Q: The target is 2-amino-4-hydroxy-6-hydroxymethyldihydropteridine pyrophosphokinase from an unclassified Bacteroides.

Target sequence: MHSCFICIGSNTYSEKNMELARKELQRFFPDIVFGKEVETKPLLFRKNLTPFHNQTGRFHSSQSSEEIKRTCKQIERQAGRMPEDKSKEIVKLDIDLVQYDDFILKPEDMQRPYMKG

Starting nanobody, numbered sequentially: EVQLVESGGGLVQAGGSLRLSCAASGSIFRIALTGWYRQAPGKQRVVVASILPGSWSFYSNSVKGRFTISRDNAKNTVYLQMNSLKPEDTAVYYCWLVARPHGFYWGQGTQVTVSS

Structure prediction before any mutation:
């Protein structure tokens, strides 16, 4: 069994989409434990300043990280992602596997490691 | 923008202790999975410990029972208490945090050197 940590985020239809994520993630990963849902300002967004709803999840799985990522993508698609959403900074639902045992999985949006003046 | 600043590294004899601190700027800390990884010369970096906002924690097998991770959400700070240090713990230790979709951040690192 592998220790798996995910991050869930939404800035559009957030009540509906966060609930969708929780229900589907519990169905696929029955031992999942969610952290508190928290609203934050977006970081690195310039076009869409709508606040994010954020939630972490922790579960165990015998599946590979790739199988888990595919499940997360399937759930994201249920929220109705459109091709143009990314350029408009619309995040209906993002579910990212961020840690798998002692590996931090590569983030798609790399951040600077240090403060820059 | 999120900034991470590590402190508390140094030189210590085997069997000794050190406490690392990492202060984060910005509001993202309270929602983040955060923790520490280390990188020894010539090796790949590995997660040492991680902690969720609700204080659930993960430890690599190499440090279980010797290291304790904790967080103070009011101070936006994550700590790593390192006890019973061994020469193989010698590495640069980096704090990190992740909150998707906001991003993944890590600091400059702090050197820990354990002499025999």
């Amino acid at each position: 069994m592998h220790s798996c940590f995910i991050c869930i985020g939404s800035n559009t239809y957030s009540e509906k989409n966060m609930e969708l994520a929780r229900k589907e993630l519990q169905r696929f990963f029955p031992d999942i434990v969610f952290g508190k849902e928290v609203e934050t300002k977006p970081l690195l967004f310039r076009k869409n300043l709508t606040p994010f709803h954020n939630q972490t999840g922790r579960f165990h799985s015998s599946q590979s990280s790739e199988e888990i990522k595919r499940t997360c993508k399937q759930i994201e698609r249920q929220a109705g992602r459109m091709p143009e959403d990314k350029s408009k900074e619309i995040v209906k639902l993002d579910i990212d596997l961020v840690q798998y045992d002692d590996f931090i999985l590569k983030p798609e949006d790399m951040q600077r490691p240090y403060m820059k003046g | 923008e999120v900034q991470l600043v590590e402190s508390g590294g140094g030189l210590v004899q085997a069997g000794g202790s050190l406490r690392l601190s990492c202060a984060a700027s910005g509001s993202i800390f309270r929602i983040a999975l955060t923790g520490w990884y280390r990188q020894a010369p010539g090796k790949q970096r590995v997660v040492v410990a991680s902690i969720l906002p609700g204080s659930w924690s993960f430890y690599s097998n190499s440090v279980k029972g010797r290291f304790t991770i904790s967080r103070d959400n009011a101070k936006n700070t994550v700590y790593l208490q390192m006890n019973s240090l061994k020469p193989e713990d010698t590495a640069v230790y980096y704090c990190w945090l992740v909150a998707r979709p906001h991003g993944f951040y890590w600091g400059q690192g702090t050197q820990v050197t354990v002499s025999s």

A: Every structure and outcome here is a computed prediction, not a laboratory measurement.

Q: What does Y105L, in CDR3, do to target engagement?

A: Engagement is predicted to stay about the same. The binder's Tyr105 only grazes the target's Leu43, Leu44, Gln111 and Arg112, and leucine brushes just Arg112. The ring seems to contribute little, and the starting design remains the current lead.

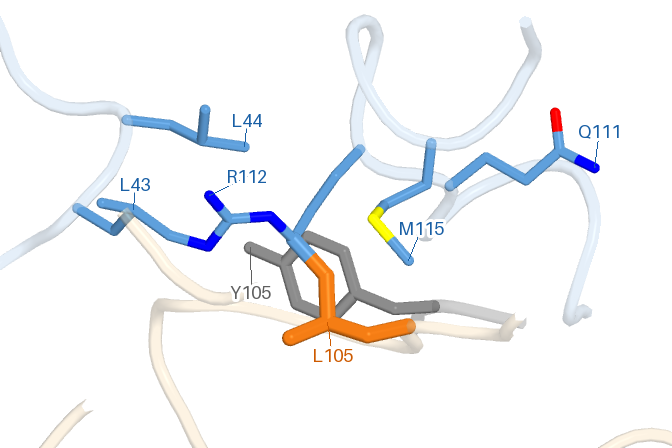
Y105L near the target's Leu43, Leu44 and Arg112, with the old side chain gray, the new one orange and target residues blue. In every panel, a dashed line is a polar contact in that particular model; some don't hold up in repeat predictions, and the text doesn't count them.

Q: Which way do S50G and G103R together shift affinity?

A: Predicted affinity drops sharply, and no reliable binding position emerges. In CDR2, glycine cannot make Ser50's hydrogen bond to the target's Gln99. In CDR3, arginine adds bulk and charge where Gly103 has no lasting contact. Either could be responsible.

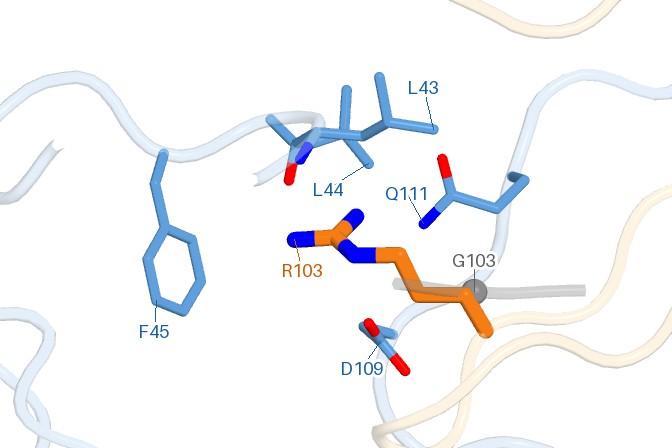
G103R laid onto the earlier pose, near the target's Leu43, Phe45 and Asp109.

Q: Does R100Y make the nanobody bind better?

A: No, modelled binding is about level. Arg100 in CDR3 lies against the target's Cys7 and forms a salt bridge with Asp96. Tyrosine instead meets the target's Phe52 and Pro107, hydrogen bonds to Asp94, and reaches Asn54 through its backbone. These contacts may offset the lost charge pair.

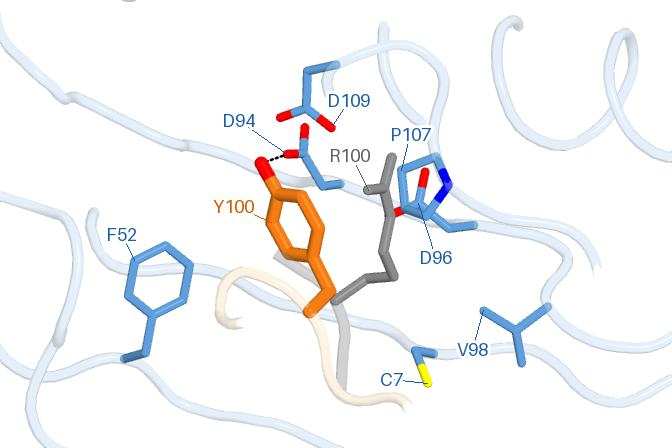
R100Y among the target's Cys7, Phe52, Asp94 and Asp96.

Q: What is the verdict on W56G with F58Y, both in CDR2?

A: Neutral, with predicted binding flat. Glycine gives up Trp56's packing against the target's Phe5 and Arg58. Tyr58 keeps the old ring's contacts with the target's Ser3, Phe5 and Asp101, and adds hydrogen bonds to Asp102. A loss and a gain may cancel, or both may be small. Neither mutation is kept.

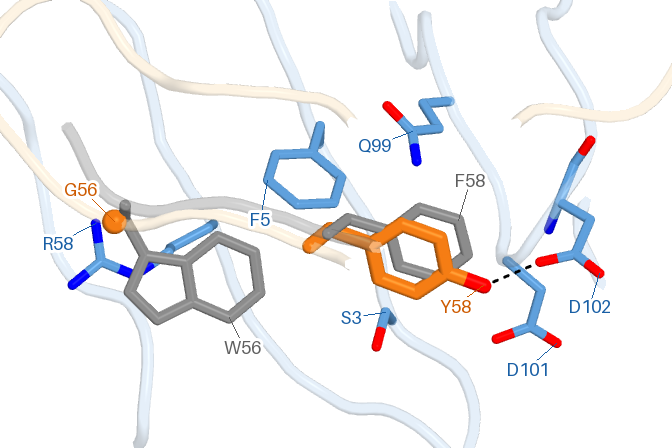
W56G and F58Y beside the target's Phe5, Arg58 and Asp102.

Q: Is W96M with P101Y a gain in affinity?

A: No, predicted affinity is far lower, with no dependable docking arrangement. In CDR3, Trp96 rests on the target's Ile104 and Pro101 on the target's Phe52. Methionine lacks the broad indole face, and tyrosine replaces a compact, loop-stiffening residue, so either could undermine the fit.

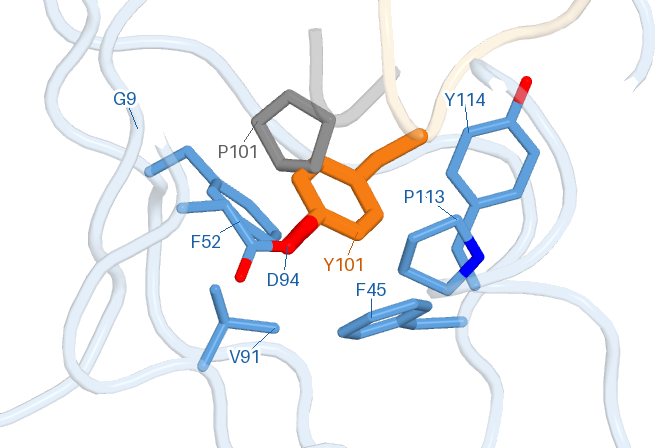
P101Y near the target's Phe45, Phe52 and Asp94.

Q: How does the variant with I31Q and L33Y compare with the current lead?

A: It falls short in predicted affinity. In CDR1, Ile31 sits against the target's Val38, Thr40 and Asn54, and Leu33 against Phe5. Gln31 moves toward the target's Lys41 and Leu43, hydrogen bonding to the Lys41 backbone, while Tyr33 meets Cys7. The binder shifts and CDR2 loses contacts, suggesting that the original aliphatic pair seats it better.

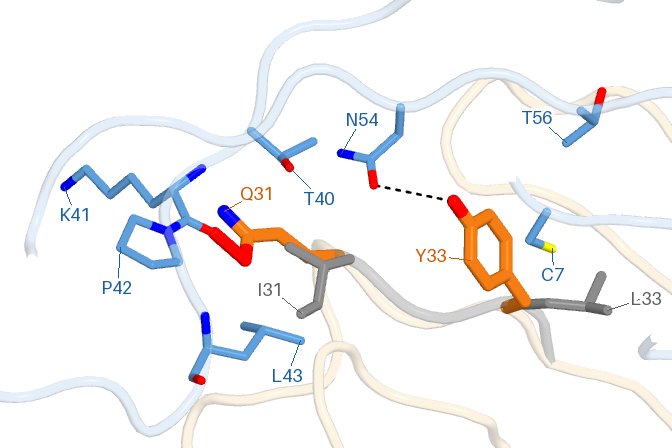
I31Q and L33Y near the target's Cys7, Thr40 and Lys41, with the old binder laid onto the new pose.

Q: What follows for engagement from L33M with W96K?

A: Probably much weaker engagement, as the prediction finds no settled placement. Leu33 and Trp96 cover the target's hydrophobic Phe5 and Ile104. Methionine is more flexible than leucine, and lysine brings a charge to a nonpolar contact. Both variants that replace Trp96 fare badly, though each carries a second mutation.

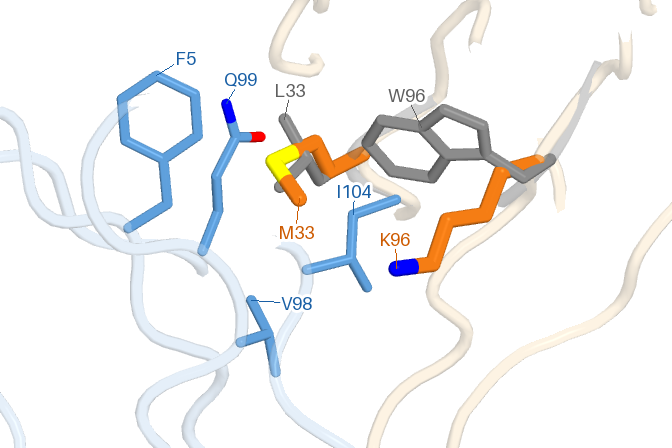
L33M and W96K laid onto the earlier pose, near the target's Phe5 and Ile104.

Q: In which direction do G54D and F58Y move affinity?

A: Strongly upward in the prediction, making this variant the current lead. Tyr58 keeps its ring against the target's Ser3, Phe5 and Asp101 and hydrogen bonds to Asp102, which phenylalanine's side chain cannot do. Position 54, also in CDR2, has no steady contact before or after. F58Y gives no net gain alongside W56G, so the credit here belongs to the pair, and both carry forward.

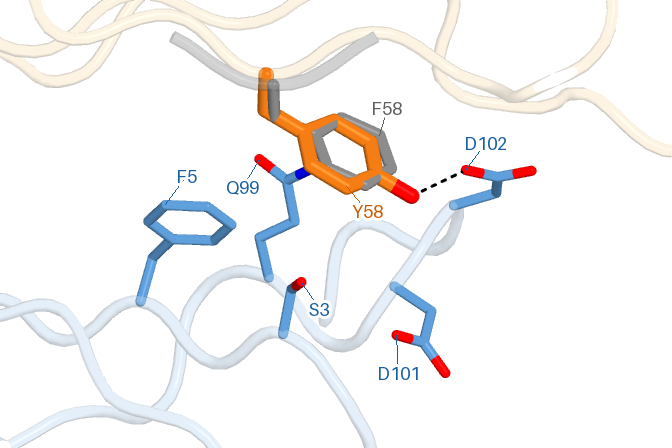
F58Y beside the target's Ser3, Phe5, Asp101 and Asp102.

Q: Does R100A improve binding?

A: No, predicted binding hardly changes. In the current lead, Arg100 forms salt bridges with the target's Asp94 and Asp96. Alanine loses both but still touches Asp96, and its backbone hydrogen bonds to the target's Asn54. The charge pairs appear dispensable, perhaps because pulling charged groups out of water costs about what pairing them returns.

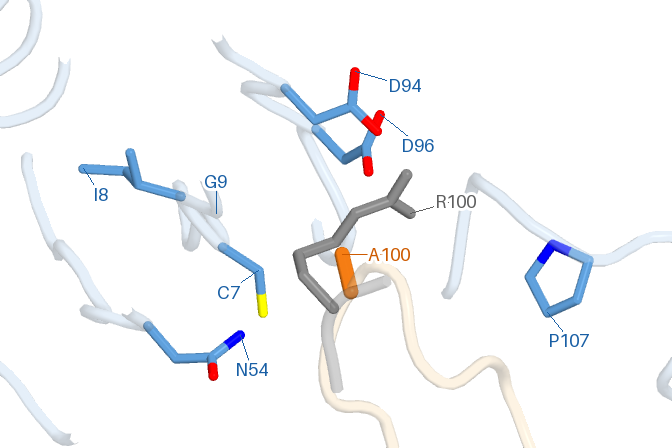
R100A near the target's Asn54, Asp94 and Asp96.

Q: How would you judge P101G with H102R?

A: Unfavourable, as predicted binding goes down. Pro101 nestles against the target's Phe45 and Phe52, while His102 contacts Pro42 and Leu43 and hydrogen bonds to the Leu43 backbone. Glycine and arginine keep none of this, and the binder shifts. Swapping rigid proline for flexible glycine may loosen CDR3, but this variant cannot separate the two effects.

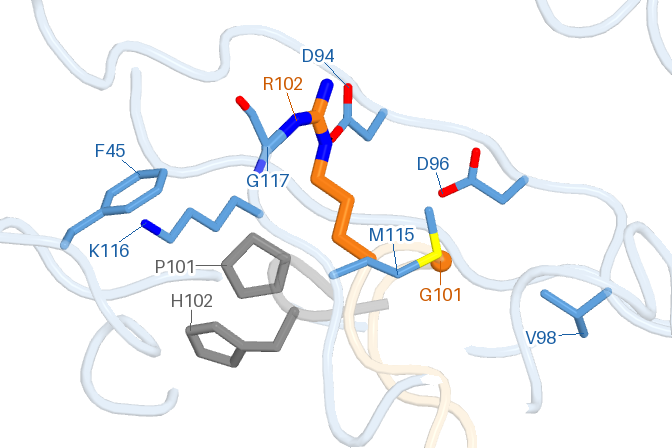
P101G and H102R near the target's Phe45, Asp94 and Asp96.

Q: Do S50N and Y58L together raise affinity?

A: No, they cut predicted affinity heavily and leave no credible binding position. Leucine lacks Tyr58's ring for the target's Phe5 and its hydroxyl for Asp102. Asparagine is polar, but may be too large to reproduce Ser50's hydrogen bond to the target's Gln99. Either change could unseat CDR2.

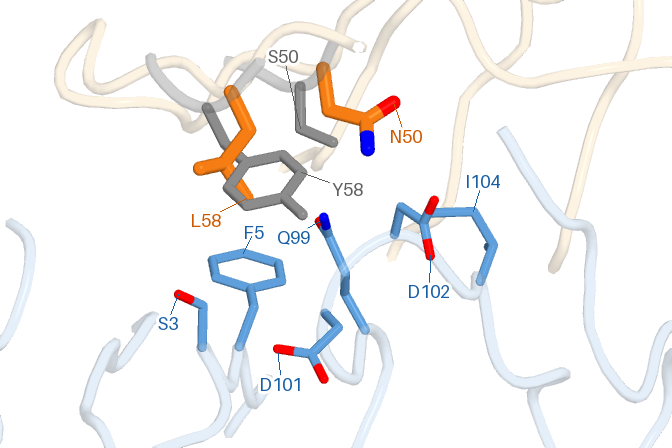
S50N and Y58L beside the target's Phe5, Gln99 and Asp102.

Q: How does L52P with F104Y measure up to the current lead?

A: Its predicted affinity is lower. Leu52 in CDR2 covers the target's Phe5, Thr56 and Arg58, whereas proline only skims Thr56. In CDR3, Tyr104 keeps the old ring's contacts with the target's Ile104 and Met110, and adds Lys106, Asp109 and a backbone hydrogen bond with Gln111. The lost CDR2 packing plausibly outweighs these additions, though neither mutation is isolated.

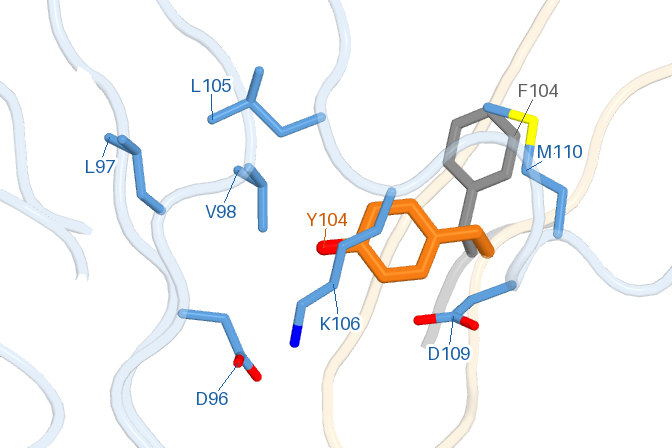
F104Y near the target's Lys106, Asp109 and Met110.

Q: What consequence do P101E and F104H have for engagement?

A: Engagement is expected to weaken. Glu101 keeps proline's contact with the target's Phe52 but loses Phe45, and hydrogen bonds to the Leu43 backbone as the binder's His102 lets go of it. His104 leaves the target's Ile104 and Met110 for Lys106, Pro107 and a hydrogen bond to the Leu105 backbone. Trading hydrophobic packing for polar contacts seems a poor exchange here.

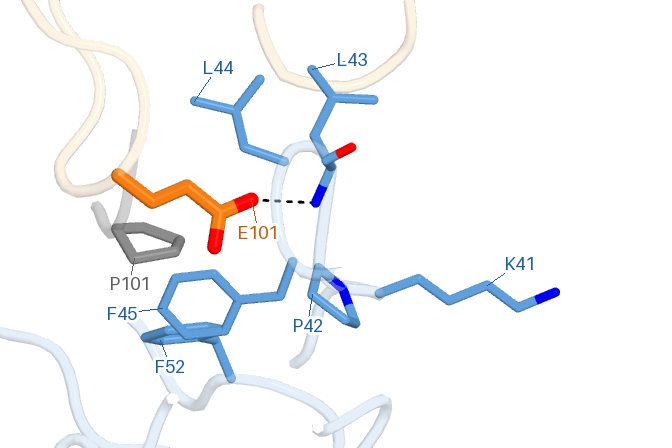
P101E among the target's Leu43, Phe45 and Phe52.

Q: Where does L52F take affinity?

A: Upward, by prediction, and this variant becomes the current lead. The binder's Phe52 touches the same target residues as leucine: Phe5, Thr56 and Arg58. The partners alone don't explain the gain, but a broad aromatic ring may fill the space better between the target's phenyl ring and arginine side chain.

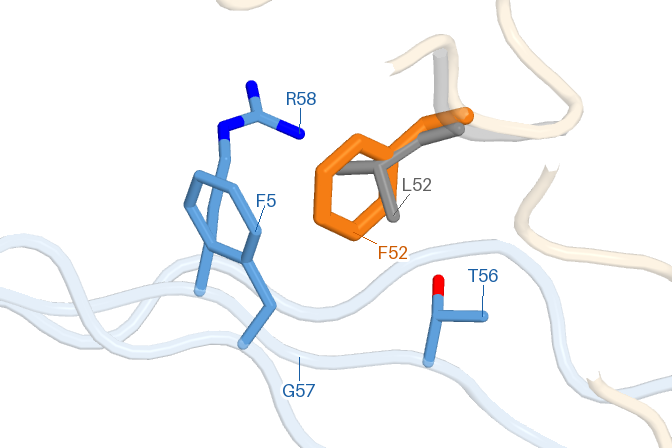
L52F against the target's Phe5, Thr56 and Arg58.

Q: Does H102R alone give tighter binding?

A: No, computed binding stays about the same. In the current lead, His102 hydrogen bonds to the target's Asp109 and touches Met110, while arginine finds no steady partner. Histidine's partners vary between designs, suggesting a loose contact. This points toward P101G in the earlier paired loss, although the lead has since changed.

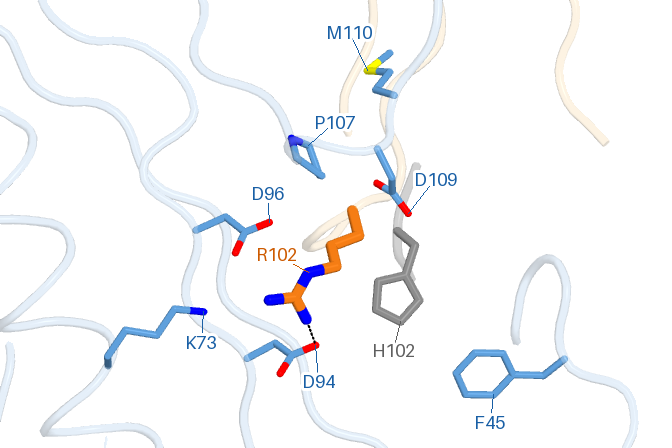
H102R near the target's Asp109 and Met110.

Q: What verdict does Y105H get?

A: Neutral, with predicted binding flat. Tyr105 now leans on the target's Leu43, and histidine drops that contact at no apparent cost. As with leucine here, the position seems peripheral.

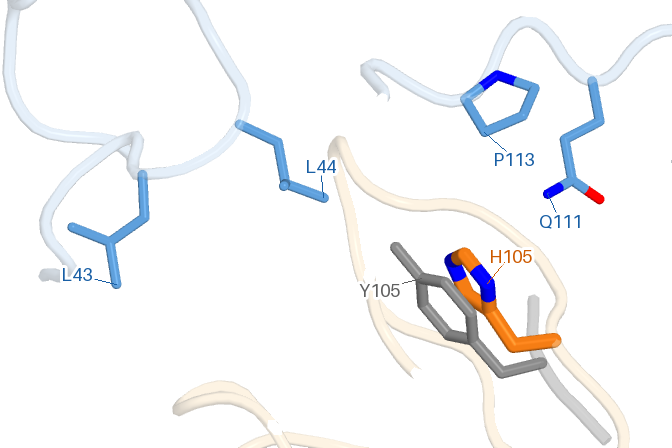
Y105H near the target's Leu43, Leu44 and Gln111.

Q: Is D54P a gain-of-affinity mutation?

A: No, it greatly reduces predicted affinity. In the current lead, Asp54 forms a salt bridge with the target's Arg58, whereas proline only brushes Gly35. The binder's Phe52 also loses the target's Arg58, and Trp56 leaves Phe5 for Val33 and Phe34. Proline probably distorts the CDR2 turn as well as removing the charge.

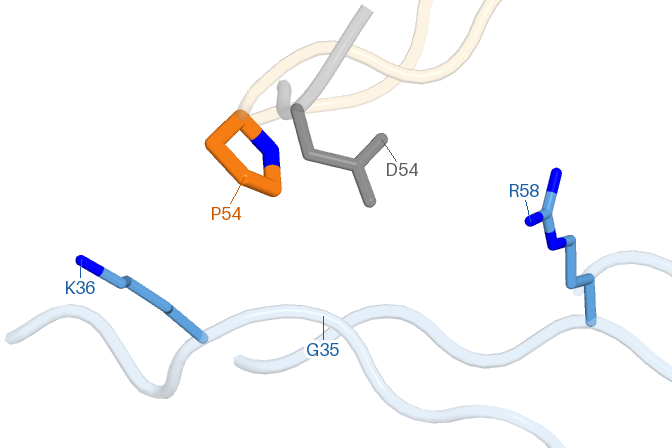
D54P near the target's Gly35, Lys36 and Arg58.

Q: How does R100N compare with the current lead?

A: It matches it closely in predicted affinity. Asparagine gives up Arg100's salt bridges with the target's Asp94 and Asp96 and makes only slight contact with Asn54. As with tyrosine and alanine, the positive charge seems unnecessary, and the lead stays as it is.

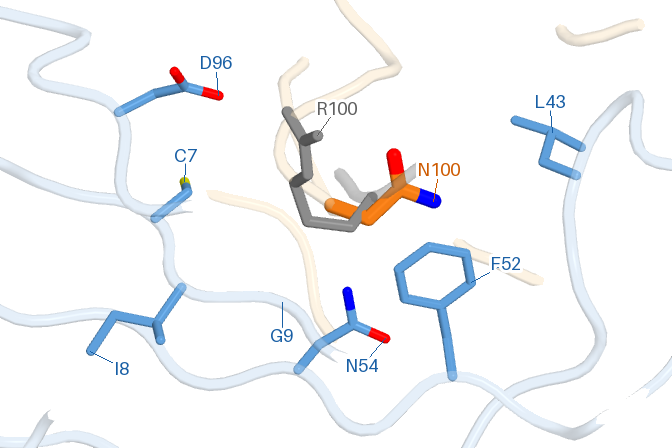
R100N near the target's Asn54 and Asp96.

Q: Which design comes out best overall?

A: The one carrying L52F, G54D and F58Y, all in CDR2. It is predicted to bind far better than the start, with a confidently modelled interface.

Final sequence: EVQLVESGGGLVQAGGSLRLSCAASGSIFRIALTGWYRQAPGKQRVVVASIFPDSWSYYSNSVKGRFTISRDNAKNTVYLQMNSLKPEDTAVYYCWLVARPHGFYWGQGTQVTVSS

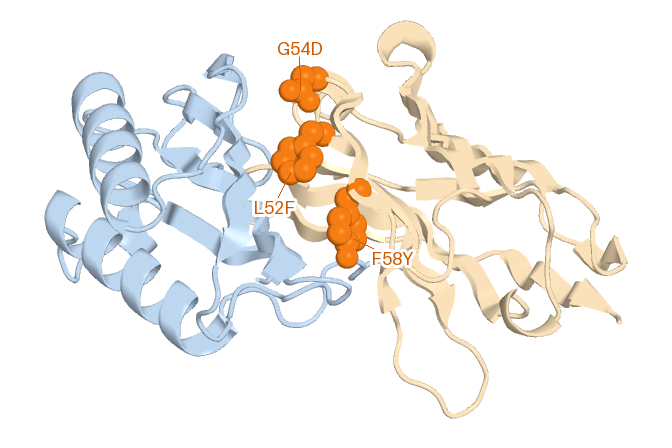
The final complex, with the target pale blue, the binder pale orange and the side chains that differ from the start as orange spheres.

Q: What does this target want from a binder?

A: The predictions favour aromatic CDR2 side chains around the target's Phe5 and Arg58: phenylalanine at binder position 52, Trp56 beside it, and tyrosine at 58 with a hydroxyl for the target's Asp102. Aspartate at 54 complements the target's Arg58, and small, polar Ser50 suits Gln99. Framework Val47 adds a backbone hydrogen bond with the target's Asp102, though no variant tests it.

They also favour keeping the binder's hydrophobic contacts: Ile31 on the target's Val38, Leu33 on Phe5, Trp96 and Phe104 on Ile104, and Pro101 on Phe45 and Phe52. That evidence comes from paired mutations, so each residue's share is uncertain.

Binder positions 100, 102 and 105 tolerate the single mutations tried but gain nothing from them. The predictions argue against proline at 54, and probably at 52, and against giving up hydrophobic packing for new polar contacts.